Q: The starting design is a nanobody, and its target is a VOC domain-containing protein from Actinomycetes.

Target: MGETGAVPTITGFDHVALTVADLSVSVPFYTALWGLPPVASMNDGSFRRQVIALPGGTNLGLTEHDRAGAGFDPTAAGLDHIGFAVADRDELATWVRHLDGLGIEHSGPVEADYGVAVSFTDPDGVALELFVGRRAT

Starting binder: QLQLVESGGGLVQAGGSMRLSCAASGTIKIGLVGWHRQAPGKQRELVAKILAEYTYYDDSVKGRFTISRDNTKNTVYLQMNSLKVEDTAVYYCAAYVFANGVTEYWGQGTQVTVSS

How does the binder sit?

A: The structures and binding changes here are all computed predictions, not measurements. Numbering runs sequentially along each chain, not by an antibody scheme.

The binder's Leu32 in CDR1, Leu51, Tyr54 and Tyr56 in CDR2, and Tyr96 and Phe98 in CDR3 cover a largely nonpolar helical patch that includes target Val25, Pro28, Phe29 and Ala32. The CDR3 backbone also forms hydrogen bonds with target Glu105, Thr121 and Pro123. Each round is compared with the baseline, the best design so far.

Q: The first round puts lysine in place of binder Ala99, which rests against target Glu105. Does the variant gain or lose affinity?

A: It gains a great deal of predicted affinity and becomes the baseline. Lysine keeps the contact and adds a salt bridge to Glu105, although binder Phe98 slips off target Val25. Pairing with that acidic loop residue probably explains the gain.

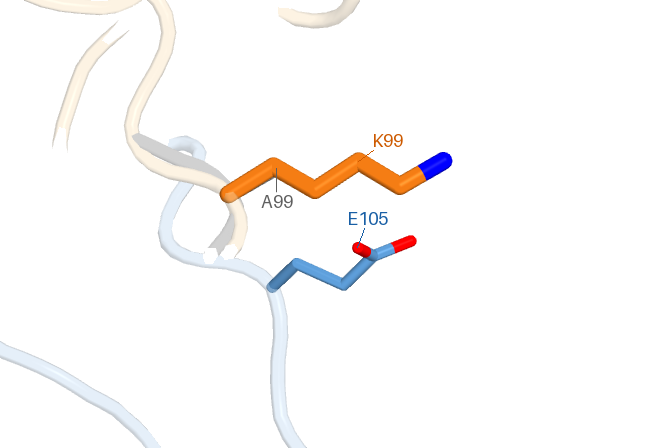
Lysine (orange) in place of binder Ala99 (gray), with target Glu105 in blue. Only one of the repeated predictions is pictured each time, with dashes for its possible hydrogen bonds; a bond that most other predictions lack is treated as absent in the text.

Q: Binder Leu32 lies against target Val25 and Pro28. How does asparagine in its place affect recognition?

A: Predicted recognition suffers badly, so leucine stays. No reliable bound arrangement emerges. A polar amide is probably a poor partner for these two nonpolar side chains.

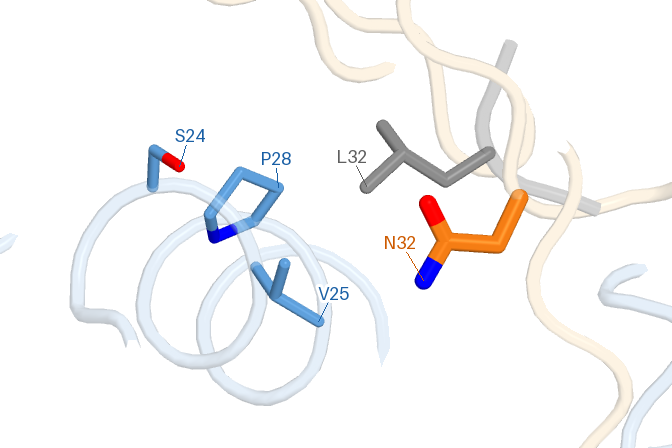
Asparagine in place of binder Leu32, with target Ser24, Val25 and Pro28.

Q: Binder Glu104 sits near another negative charge, target Asp22. Before I order arginine in its place, does it hurt binding?

A: No, it is predicted to be essentially neutral, and the baseline stands. Arginine removes the like-charge pairing but finds no lasting partner, suggesting that the repulsion costs little.

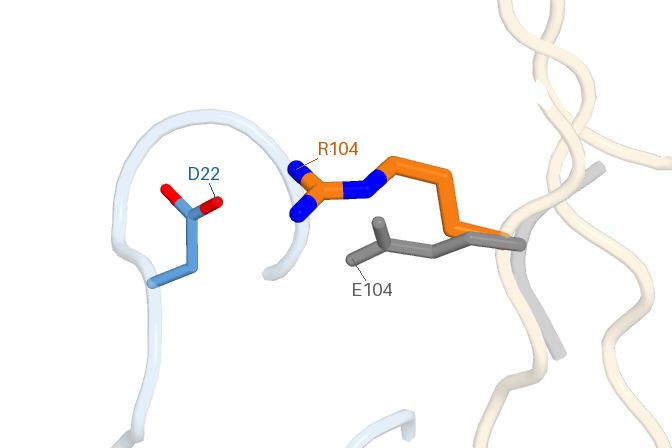
Arginine in place of binder Glu104, with target Asp22.

Q: Binder Lys29 hydrogen-bonds to the backbone of target Asp100 and touches Gly103, while binder Tyr96 meets target Val25. Would glutamine in place of Lys29, together with arginine in place of Tyr96, strengthen the grip?

A: No, the modelled grip weakens sharply, and neither is kept. The variant has no dependable placement on the target. A charge beside nonpolar Val25 could be responsible, as could losing the lysine's contacts, but this round cannot separate the two.

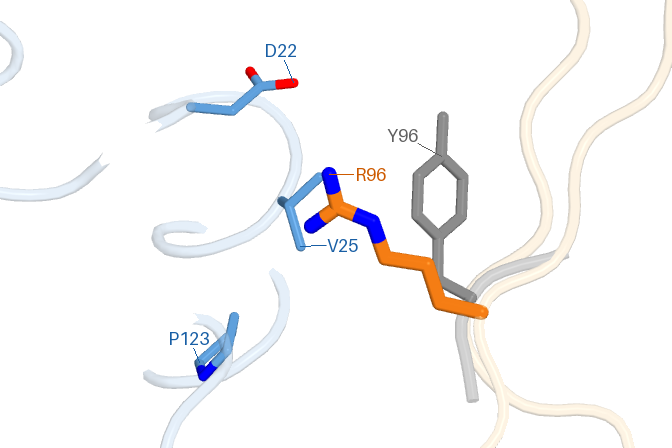
Arginine in place of binder Tyr96, with the variant laid onto the earlier design's pose beside target Asp22, Val25 and Pro123.

Q: Binder Tyr56 leans on target Pro28. Say what aspartate in its place does to the interaction.

A: Nothing notable; the computed interaction holds, and the baseline is unchanged. Aspartate makes no stable contact. Binder Lys49 and Tyr54 pick up Pro28 while giving up contacts with target Ser24 and Ala32, respectively, so the neighbours may compensate for the missing ring.

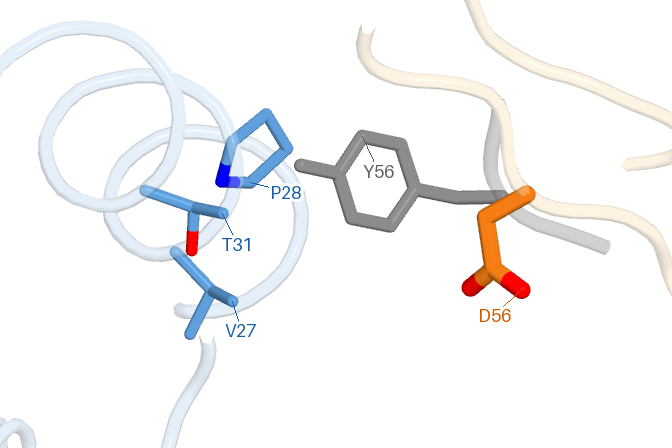
Aspartate in place of binder Tyr56, with target Val27, Pro28 and Thr31.

Q: In the baseline, binder Asn100 only grazes target Thr121. Does lysine in its place gain or lose affinity?

A: Neither; predicted affinity is about the same, so asparagine stays. Lysine merely brushes target Glu105 and Thr121, apparently too lightly for its charge to matter.

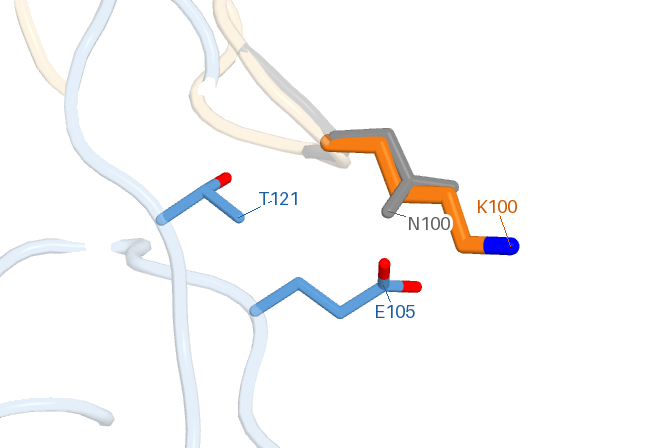
Lysine in place of binder Asn100, with target Glu105 and Thr121.

Q: Binder Lys99 lies against target Glu105 and forms a salt bridge with it. Could you explain how arginine in its place affects recognition?

A: Recognition is predicted to suffer, and lysine is retained. Arginine makes both the same contact and the salt bridge, so the contacts do not explain the loss.

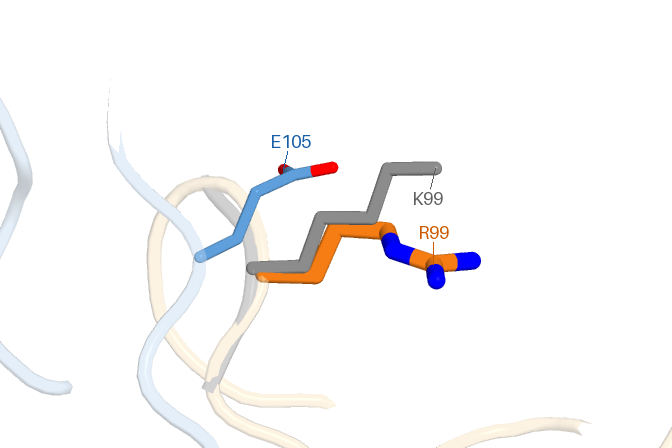
Arginine in place of binder Lys99, with target Glu105.

Q: Before I order isoleucine in place of binder Leu32, which touches target Val25 and Pro28, does it hurt binding?

A: Yes, predicted binding suffers greatly, and leucine stays. Isoleucine keeps Pro28 but loses Val25. It is just as large and similarly nonpolar, but branches closer to the backbone, so shape is the likely problem.

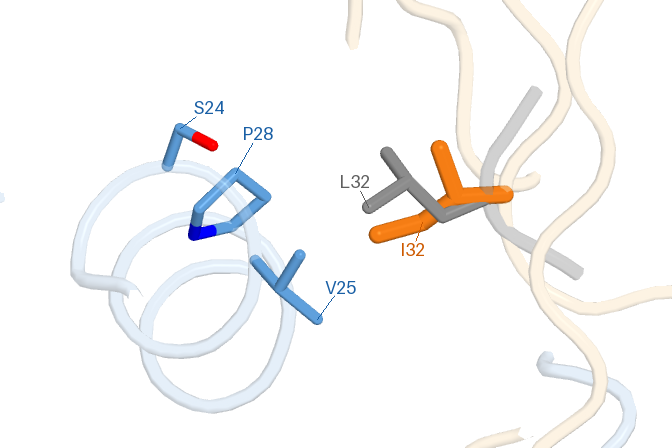
Isoleucine in place of binder Leu32, with target Ser24, Val25 and Pro28.

Q: Would phenylalanine in place of binder Tyr56, the ring against target Pro28, strengthen the grip?

A: Yes, it strengthens predicted binding and joins the baseline. The ring keeps Pro28 and also reaches target Thr31. Since aspartate is tolerated here, a ring seems optional, but one without a hydroxyl may settle more snugly against the helix.

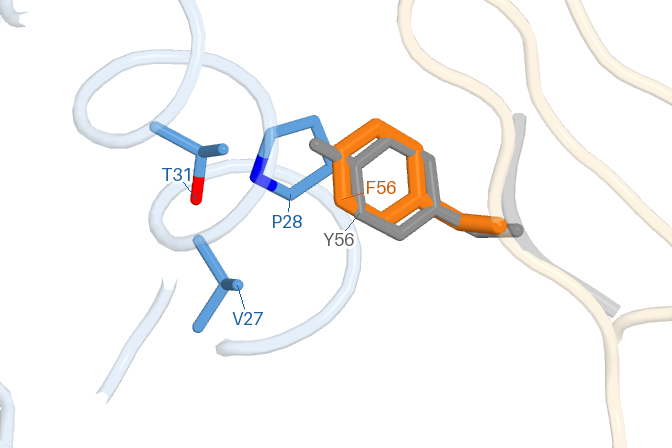
Phenylalanine in place of binder Tyr56, with target Val27, Pro28 and Thr31.

Q: Binder Phe98 nestles among target Phe29, Ile104 and Pro123, and its backbone hydrogen-bonds to that of Glu105. Say what isoleucine in its place does to the interaction.

A: It greatly loosens the modelled interaction and is dropped. No convincing bound structure is found. A shorter, branched side chain probably cannot span the nonpolar cluster as the flat ring does.

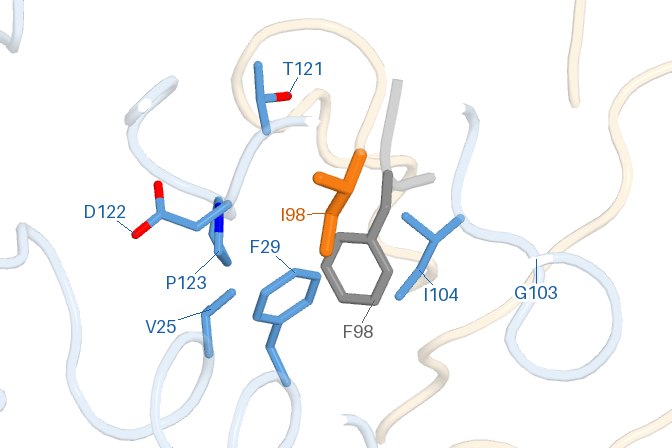
Isoleucine in place of binder Phe98, with target residues including Val25, Phe29, Ile104 and Pro123.

Q: Binder Ile28 has no lasting target contact, while binder Lys49 touches target Ser24 and hydrogen-bonds to it, backbone included. With leucine in place of Ile28 and serine in place of Lys49, is affinity gained or lost?

A: Predicted affinity is gained, and both substitutions enter the baseline. Leu28 also lacks a lasting contact, and Ser49 just skims target Pro28. Elsewhere, binder Leu51 regains target Leu102, and binder Phe98 regains target Val25. The smaller serine may let the nonpolar surfaces seat better, but neither substitution can be credited alone.

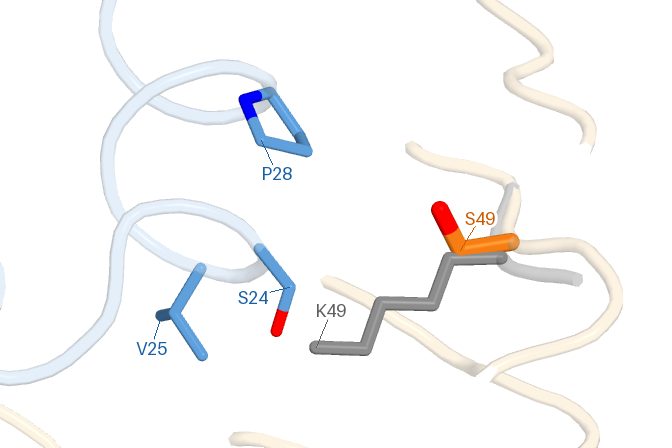
Serine in place of binder Lys49, with target Ser24, Val25 and Pro28.

Q: Binder Phe98 now touches target Val25 as well as Phe29, Ile104 and Pro123, and keeps its backbone bond to Glu105. How does arginine in its place affect recognition?

A: Computed recognition suffers severely, so phenylalanine stays. The binder's position becomes uncertain, plausibly because burying a charge there is costly. Together with the isoleucine result, this suggests that the site needs both the ring's shape and its nonpolar character.

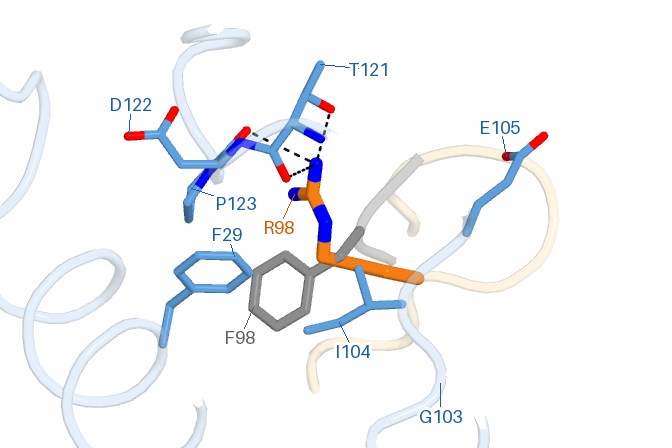
Arginine in place of binder Phe98, with target residues including Phe29, Ile104, Glu105 and Pro123.

Q: Binder Thr103 makes no consistent target contact. Before lysine in its place goes on the order sheet, does it hurt binding?

A: No, the expected effect is essentially neutral, and the baseline stands. Lysine does not engage the target either, which probably explains the indifference.

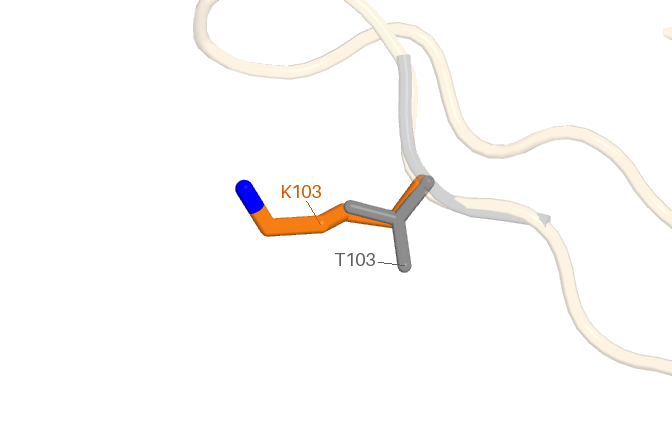
Lysine in place of binder Thr103, with no target residue close enough to be drawn.

Q: Binder Ala52 lightly brushes target Gly101 and Leu102. Would glutamine in its place strengthen the grip?

A: No, predicted binding stays roughly where it is, and alanine remains. Glutamine does rest against Leu102, but that contact may only offset the cost of restraining a flexible, polar side chain.

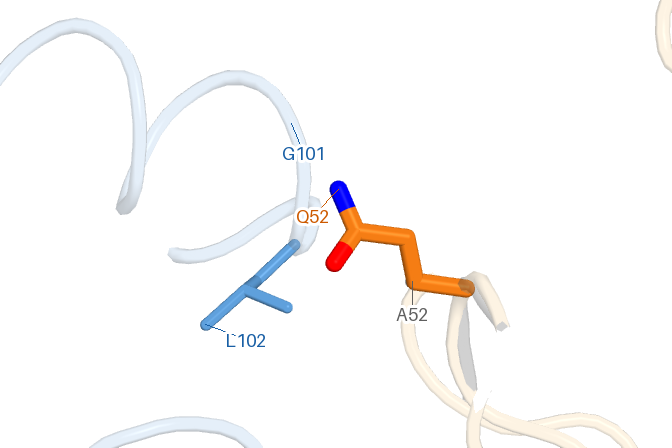
Glutamine in place of binder Ala52, with target Gly101 and Leu102.

Q: Binder Tyr54 covers target Ala32 and Gly35. Say what arginine in its place does to the interaction.

A: It loosens the predicted interaction and is not kept. Arginine holds both contacts and adds target Thr31, so lost contacts are not the explanation. These small, uncharged residues may simply suit a ring better than a flexible, charged chain.

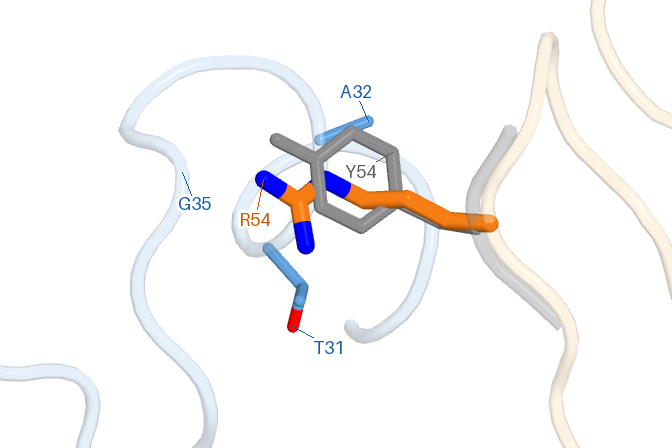
Arginine in place of binder Tyr54, with target Thr31, Ala32 and Gly35.

Q: Binder Leu32 still sits on target Val25 and Pro28. Does valine in its place gain or lose affinity?

A: It loses a great deal of predicted affinity, so leucine remains. Valine touches both residues, but the surroundings shift. Binder Lys29 gains a hydrogen bond to the backbone of target Gly101, and binder Leu46 and Ser49 engage target Ser24. Meanwhile, binder Leu51, Phe56 and Lys99 lose their packing against target Leu102, Thr31 and Glu105, respectively. The shorter side chain may reach the helix only by unseating its neighbours.

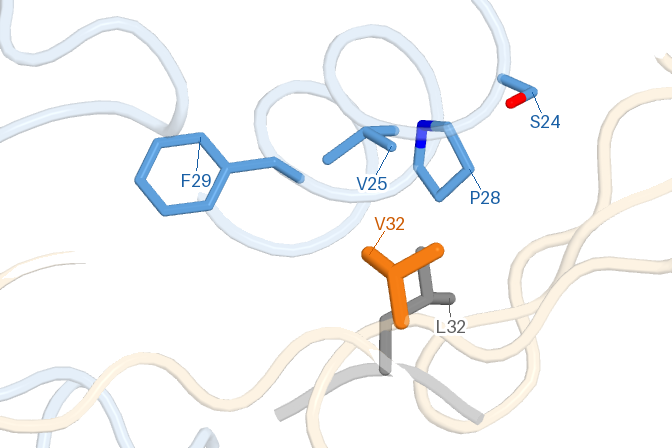
Valine in place of binder Leu32, with target Ser24, Val25, Pro28 and Phe29.

Q: Binder Tyr96 rests on target Val25. I wonder how lysine in its place affects recognition.

A: Modelled recognition suffers, and tyrosine stays. Lysine still touches Val25, and binder Glu104 is no longer close to the like charge of target Asp22. A charged side chain probably suits valine less well than a ring, which also fits the earlier round that includes arginine here.

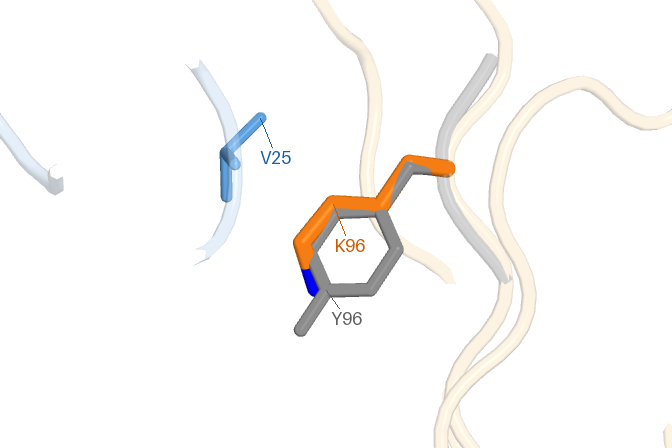
Lysine in place of binder Tyr96, with target Val25.

Q: Which design comes out best overall?

A: The one with leucine in place of Ile28, serine in place of Lys49, phenylalanine in place of Tyr56 and lysine in place of Ala99. It is predicted to bind far better than the start, and its interface is modelled with confidence.

Final binder: QLQLVESGGGLVQAGGSMRLSCAASGTLKIGLVGWHRQAPGKQRELVASILAEYTFYDDSVKGRFTISRDNTKNTVYLQMNSLKVEDTAVYYCAAYVFKNGVTEYWGQGTQVTVSS

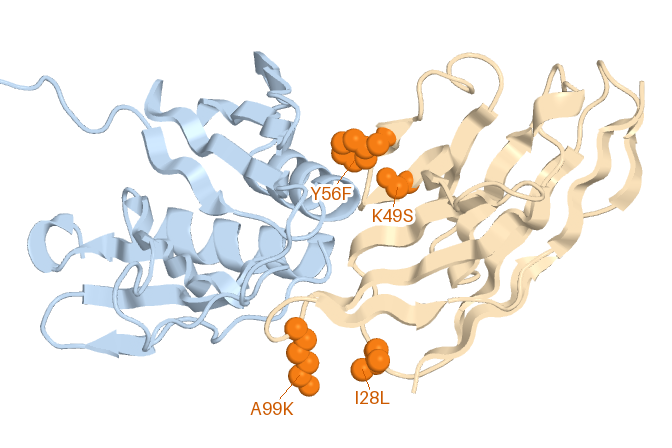
The whole final complex, with the target pale blue, the binder pale orange and the side chains that differ from the start as orange spheres.

Q: What does this target want from a binder?

A: The predictions favor closely fitted nonpolar side chains, above all leucine at binder position 32 against target Val25 and Pro28, and phenylalanine at 98 among target Val25, Phe29, Ile104 and Pro123. Around them, they favor tyrosines at binder positions 54 and 96, phenylalanine at 56, and Leu28 with Ser49 as a pair, while the CDR3 backbone supplies hydrogen bonds. Beside target Glu105, lysine at 99 is preferred to alanine or arginine, although the final model shows packing there without the earlier salt bridge. That model instead has one between binder Lys29 and target Asp100.

The predictions argue against polar or beta-branched residues at binder position 32, losing the ring at 98, and positive charges at 54, 96 or 98. The substitutions tried at 52, 100, 103 and 104 make little predicted difference.